Side-chain changes in a nanobody against a STAS domain protein

The target was a STAS domain-containing protein from Rhodobacterales, possibly one domain of a longer chain. Its site was a largely hydrophobic helical surface bordered by loops.

Target sequence: MTRHVPLHDRLDHRSAPALLEALRAGAGDDLVLDAADVRHLGALPLQILLSAAKTRAASGRSTRLVNASDACLEMLDLFGFTPDTLTRPETWT

Starting nanobody: QLQLVESGGGLVQAGGSMRLSCAASRNLDIAFMGWHRQAPGKQRELVAKIFFDLIMYADSVKGRFTISRDNTKNTVYLQMNSLKVEDTAVYYCAAVPLVTDEVYWGQGTQVTVSS

In silico complex, binder last:
């Protein structure tokens, strides 16, 4: 099964608990993170996304990030990630 | 406000070594510390980072550069070995504190590698 999770426009430390809860639901499924609305991405939410991808990879499941805006891509680039590398834990060496 | 101060740059011969330091002005929980560089006429590029407990390097420096952090001094280091002329650039440190999500940059320090 594939779980589609729409991400909120401002992902910061205040929204991190809700993000974590949303990603824990259906943890046995493949994951599609829909970043169409994302305009801000903070460090703690980013760590939650990395953790979700790592957990799924450990059980043979996939994670993808789709529809990232230019703003989202710029924030990811600051942290040294692309949508592809963010969701592929084998590349974090 | 957080200020980042780089030090340790200068002139070095190819094959040599140099250590850069980046000291933060306040004791904050910092989620990301990274070194970027910008050579003349080129875009700024990420060279090395510490993101929580994750350490990553650009392919061009892997095996030659080592990033480390001393949390008791709020300082990150970049040890640069086997330096090449193409490593010549202004090196900037960047930091993102855990809860503010603001990006702070140092003023930059010049590293010049002569052949």
């Amino acid at each position: 099964m594939t779980r589609h999770v729409p991400l909120h426009d401002r992902l910061d430390h205040r929204s991190a608990p809700a993000l974590l809860e949303a990603l824990r639901a259906g943890a046995g499924d493949d994951l599609v993170l829909d970043a169409a609305d994302v305009r801000h991405l903070g460090a703690l939410p980013l760590q939650i996304l990395l953790s979700a991808a790592k957990t799924r990879a450990a059980s043979g499941r996939s994670t993808r990030l789709v529809n990232a805006s230019d703003a989202c891509l710029e924030m990811l680039d600051l942290f040294g990630f692309t949508p592809d590398t963010l969701t592929r834990p084998e590349t974090w060496t | 406000q957080l200020q980042l101060v780089e030090s340790g740059g200068g002139l070095v011969q190819a094959g040599g070594s140099m250590r850069l330091s980046c000291a933060a002005s306040r004791n904050l929980d910092i989620a990301f510390m990274g070194w970027h560089r910008q050579a003349p006429g080129k875009q700024r590029e990420l060279v090395a980072k510490i993101f929580f407990d994750l350490i990553m390097y650009a392919d061009s420096v892997k095996g030659r550069f080592t990033i480390s952090r001393d949390n008791t001094k709020n300082t990150v280091y970049l040890q640069m070995n086997s330096l090449k002329v193409e490593d010549t650039a202004v090196y900037y440190c960047a930091a993102v504190p855990l809860v503010t999500d603001e990006v702070y940059w140092g003023q930059g320090t010049q590293v010049t590698v002569s052949s």

All structures and binding outcomes here were computed predictions, not measurements. Numbering is sequential along each chain and follows no antibody scheme.

The first variant put proline in place of Ala31, a CDR1 residue that grazed target Ala43. It ranked higher and became the baseline. Pro31 settled against Ala43, and framework His36 gained a hydrogen bond to the backbone of target Leu78, though binder Lys49 lost one to target Gly80. Proline may have added nonpolar contact while stiffening the loop.

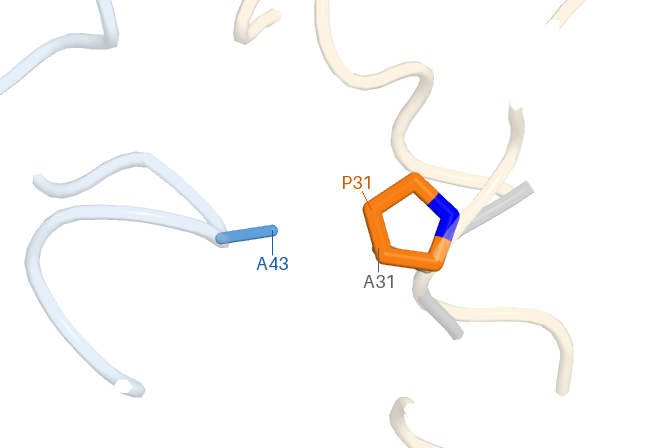
Proline (orange) in place of Ala31 (gray), beside target Ala43 (blue). In every panel, a dashed line is a polar contact in that particular model; the text follows the consensus of the predictions, so the two can differ.

Next came valine in place of Phe32 and phenylalanine in place of Lys49. Both old residues lay against target Phe79, and the lysine also hydrogen-bonded to its backbone. The ranking was about the same, and the baseline stayed. Both replacements still met Phe79, and new contacts elsewhere perhaps offset the lost bond.

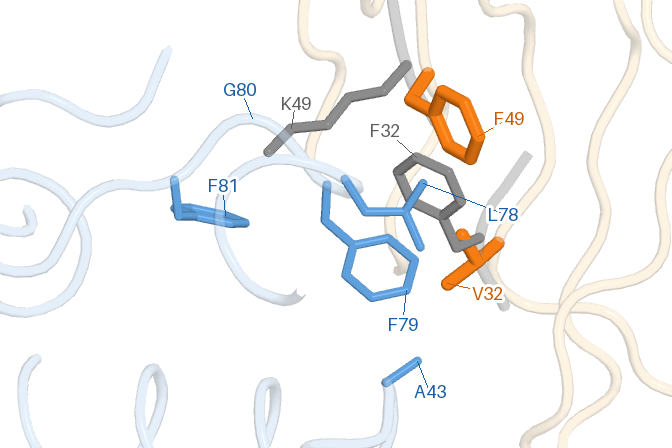
Valine in place of Phe32 and phenylalanine in place of Lys49, near target Phe79 and Phe81.

Asparagine in place of Phe32 was then paired with leucine in place of Phe52. The first ring had touched target Phe79, the second target Ala43, Leu44 and Gln47. This variant ranked far lower and could not be placed reliably on the target. Removing two aromatic rings from a hydrophobic interface was a plausible cause, but neither change could be blamed individually.

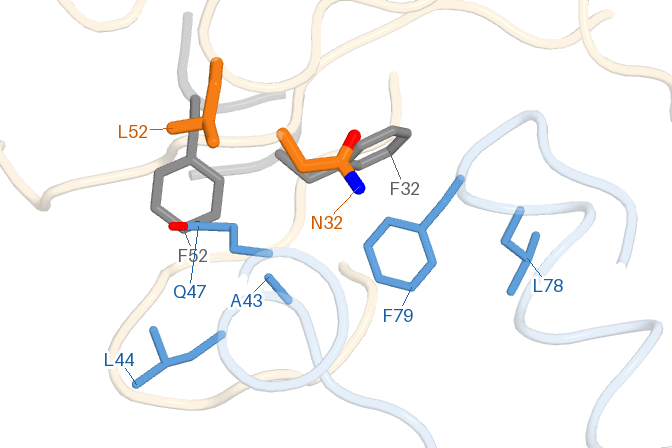
Asparagine in place of Phe32 and leucine in place of Phe52, with target Ala43, Gln47 and Phe79.

Another variant had leucine in place of Phe51 and glutamate in place of Val96. In CDR2, Phe51 had spanned target Ala43, Leu46, Gln47, Leu50 and Phe79; in CDR3, Val96 had touched Phe79. The pair was predicted to bind more tightly, and both were kept. Leu51 retained only Ala43 and Leu46, while Glu96 lay against target Gly42 and Ala43, hydrogen-bonding to the latter's backbone. Binder Lys62 also bonded to the backbone of target Thr93. Either the new bonds or an easier fit around leucine could have helped.

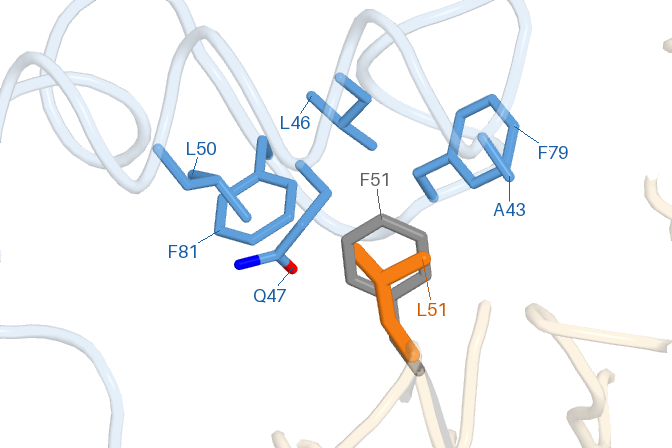
Leucine in place of Phe51, with target Ala43, Leu46, Gln47 and Phe79.

Phenylalanine went in place of Leu54, which had brushed target Leu50, Phe81 and Trp92. The variant ranked lower and was dropped. The new ring did rest against Trp92, so the contacts left the decline unexplained.

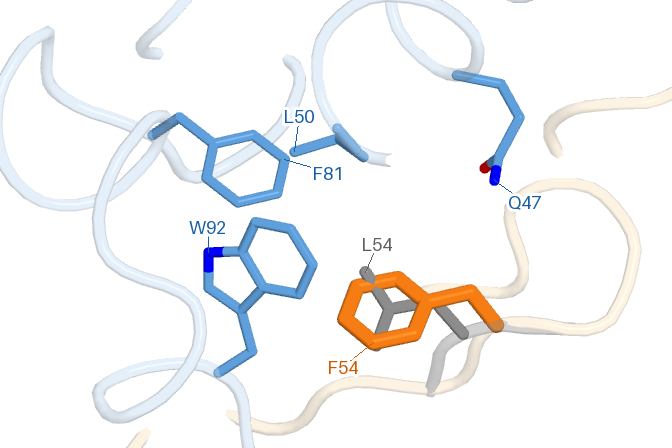
Phenylalanine in place of Leu54, near target Leu50, Phe81 and Trp92.

Tyrosine was tried in place of Phe32, which by now touched target Leu78 and Phe79. The ranking hardly moved, and phenylalanine stayed. Tyr32 kept only Phe79, and binder His36 traded its bond to Leu78 for packing. The added hydroxyl seemed tolerated without offering an advantage.

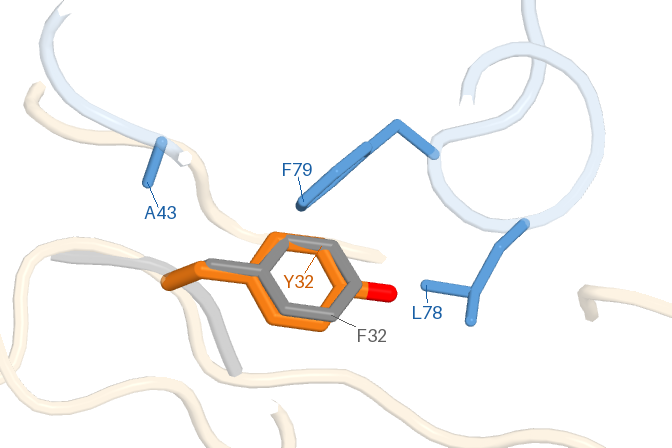
Tyrosine in place of Phe32, beside target Leu78 and Phe79.

Then came glycine in place of Met56, whose side chain lay across target Phe81 and Trp92. This ranked higher and became the baseline. Gly56 only skimmed target Trp92 and Thr93, but binder Leu54 now packed against Trp92, and binder Tyr57 made a backbone-to-backbone hydrogen bond with Thr93, replacing the one from Lys62. Removing the side chain probably let this stretch of CDR2 approach the target's C-terminus.

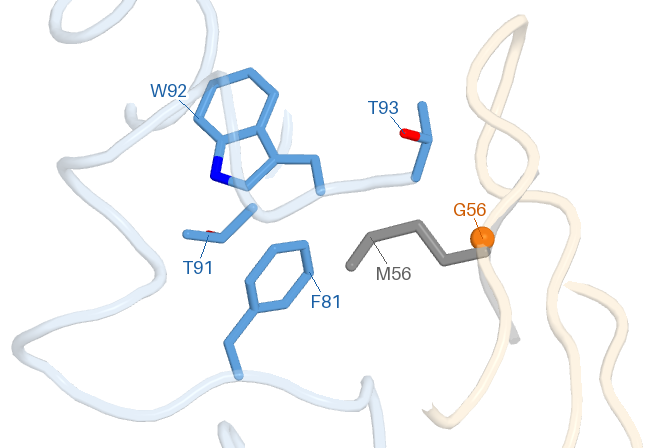
Glycine in place of Met56, with target Phe81, Trp92 and Thr93.

Arginine was put in place of Lys49, which bonded to the backbone of target Phe79 and leaned on target Phe81. Predicted binding was essentially unchanged, so lysine remained. Arg49 preserved both contacts and added a bond to the backbone of target Trp92. Apparently either long, positive donor suited these backbone carbonyls.

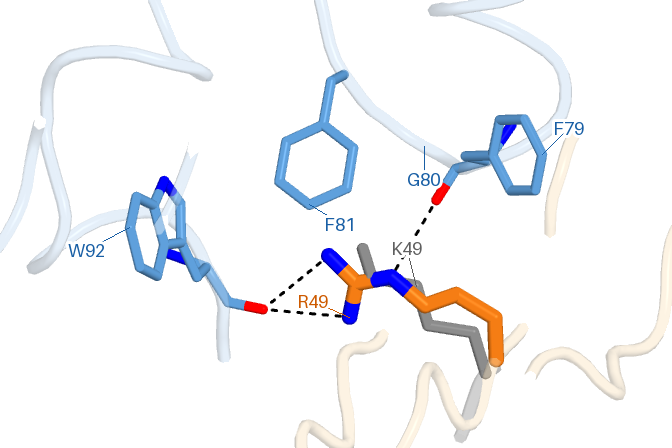
Arginine in place of Lys49, near target Phe79, Phe81 and Trp92.

Histidine in place of Tyr57 altered the residue whose backbone paired with target Thr93. The variant ranked level with the baseline and was not adopted. His57 made the same bond, as one might expect of an interaction between main chains.

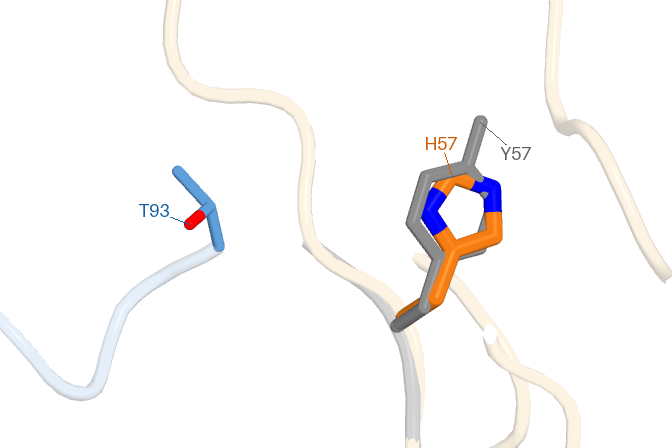
Histidine in place of Tyr57, beside target Thr93.

In CDR3, aspartate in place of Leu98 came with tyrosine in place of Val103. Leu98 had touched target His13 and Leu44, its backbone bonding to His13, while Val103 had met target Leu78. The result was comparable to the baseline, which stood. Asp98 kept the bond but lost the packing; Tyr103 covered target Leu78 and Phe79 and bonded to the Leu78 backbone. Gains and losses may have cancelled.

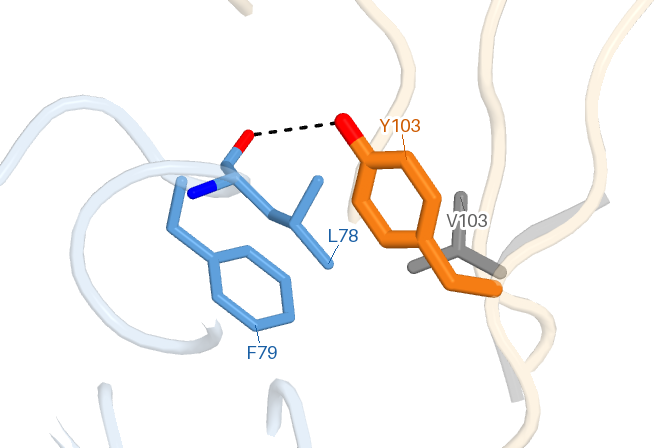
Tyrosine in place of Val103, with target Leu78 and Phe79.

Tryptophan in place of Val103 then altered that contact with target Leu78 on its own. It ranked about the same, and valine stayed. Trp103 reached target Phe79 too, but binder Phe32 lost Leu78, suggesting that the extra bulk mostly redistributed the packing.

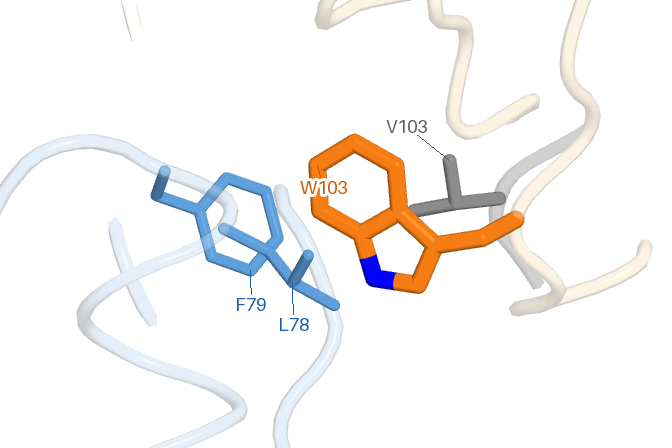
Tryptophan in place of Val103, with target Leu78 and Phe79.

Valine in place of Glu96 restored the starting residue where glutamate had touched target Gly42 and bonded to the Ala43 backbone. The ranking held steady, and the baseline kept glutamate. Val96 returned to target Phe79, and binder Lys49 regained its bond to target Gly80. This pointed to Leu51 as the likelier source of the earlier paired gain, although position 56 had changed in between.

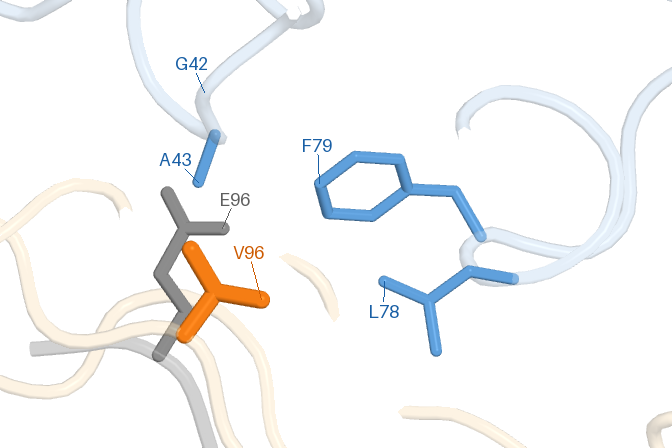
Valine in place of Glu96, near target Gly42, Ala43 and Phe79.

Aspartate in place of Lys49 was combined with tryptophan in place of Leu98. The lysine had engaged target Phe79 and Phe81, the leucine target His13 and Leu44. The variant was predicted to bind far more weakly, and no dependable arrangement of the complex emerged. A short carboxylate cannot donate lysine's hydrogen bond, and tryptophan may have crowded His13, but the effects could not be separated.

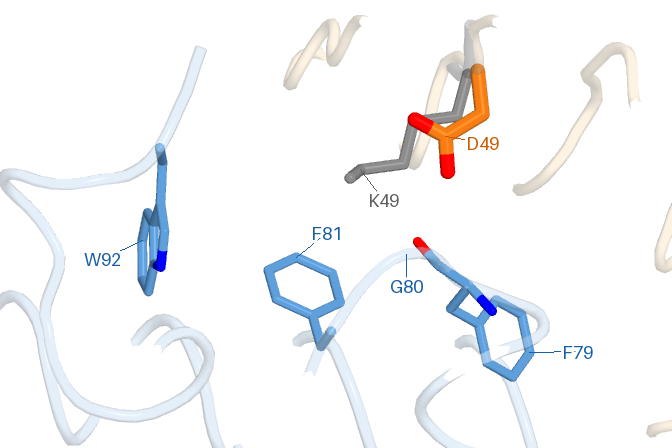
Aspartate in place of Lys49, with target Phe79, Gly80 and Phe81.

Tyrosine in place of Phe32 returned alongside lysine in place of Gly56. Phe32 had rested on target Leu78 and Phe79, while Gly56 had grazed target Trp92 and Thr93. The pair ranked far lower. Tyr32 kept both contacts and Lys56 reached Trp92, but the bonds from binder His36 to Leu78 and binder Tyr57 to Thr93 disappeared. Since tyrosine alone had been neutral on an earlier baseline, lysine was the likelier cause, perhaps by holding the backbones apart.

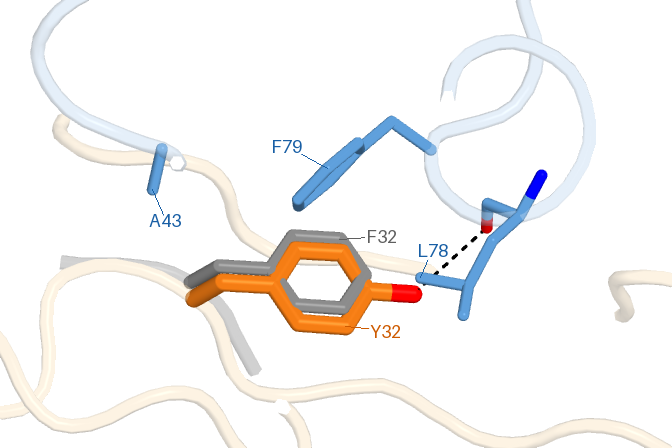
Tyrosine in place of Phe32, with target Ala43, Leu78 and Phe79.

Aspartate in place of Glu96 was tried with phenylalanine in place of Glu102. Glu96 had sat against target Gly42 and Ala43, whereas Glu102 had scarcely reached target His40. This variant ranked lower. Asp96 still bonded to the Ala43 backbone, Phe102 found no lasting partner, and binder Phe32 lost target Leu78. The shorter acid or an exposed hydrophobic ring could have been responsible.

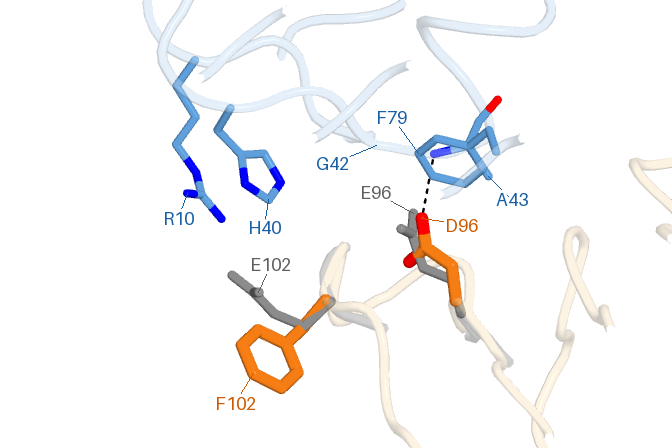
Aspartate in place of Glu96 and phenylalanine in place of Glu102, near target His40, Gly42 and Ala43.

Valine in place of Leu51 came with tryptophan in place of Thr100. Leu51 had fitted against target Ala43 and Leu46, and Thr100 had brushed target Arg10. The pair was predicted to bind more weakly. Val51 made only glancing contacts, Trp100 made no steady ones, and binder Tyr57 lost its bond to target Thr93. Valine may have been too short, though the tryptophan could also have contributed.

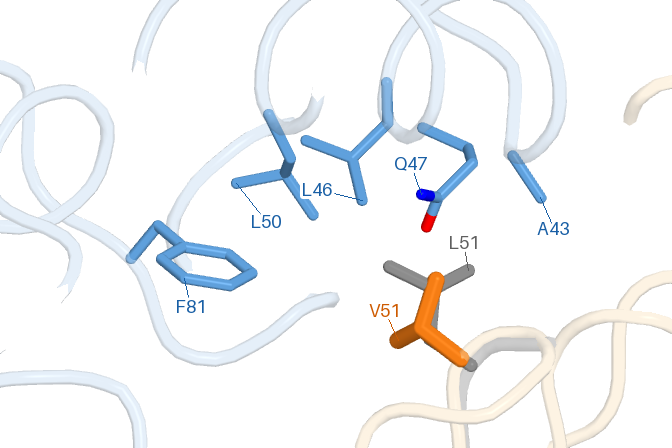
Valine in place of Leu51, with target Ala43, Leu46 and Gln47.

The best design carried Pro31, Leu51, Gly56 and Glu96. It ranked far higher than the start, and its interface was predicted with confidence.

Final sequence: QLQLVESGGGLVQAGGSMRLSCAASRNLDIPFMGWHRQAPGKQRELVAKILFDLIGYADSVKGRFTISRDNTKNTVYLQMNSLKVEDTAVYYCAAEPLVTDEVYWGQGTQVTVSS

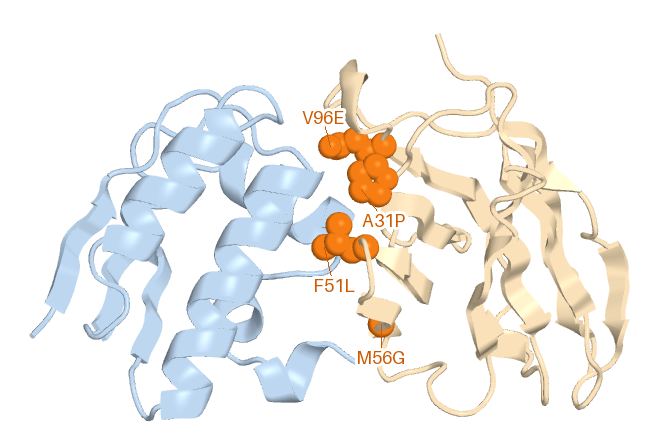
The final complex, with the target pale blue, the binder pale orange and the changed side chains as orange spheres.

The predictions favored a binder that covered two hydrophobic patches. Around target Leu78 and Phe79, that meant an aromatic ring at binder position 32, supported by His36, Trp105 and valine or an aromatic at 103; valine at 32 was tolerated alongside Phe49. Along the target helix from Ala43 to Gln47, it meant binder Pro31, Phe52 and a medium-sized leucine at 51, with either glutamate or valine at 96.

At the edges, they favored hydrogen bonds involving backbone: lysine or arginine at binder position 49 for target Phe79, and glycine at 56, apparently letting residue 57 pair with target Thr93 while Leu54 met target Trp92. Binder Leu98 and Asp101 held target His13. They argued against phenylalanine at 54 and long side chains at 56. Less certainly, because these changes came in pairs, they disfavored losing the rings at both 32 and 52, an acid at 49, shortening Leu51 or replacing Glu96 with aspartate, and aromatics at 100 or 102, where rings found no steady contact.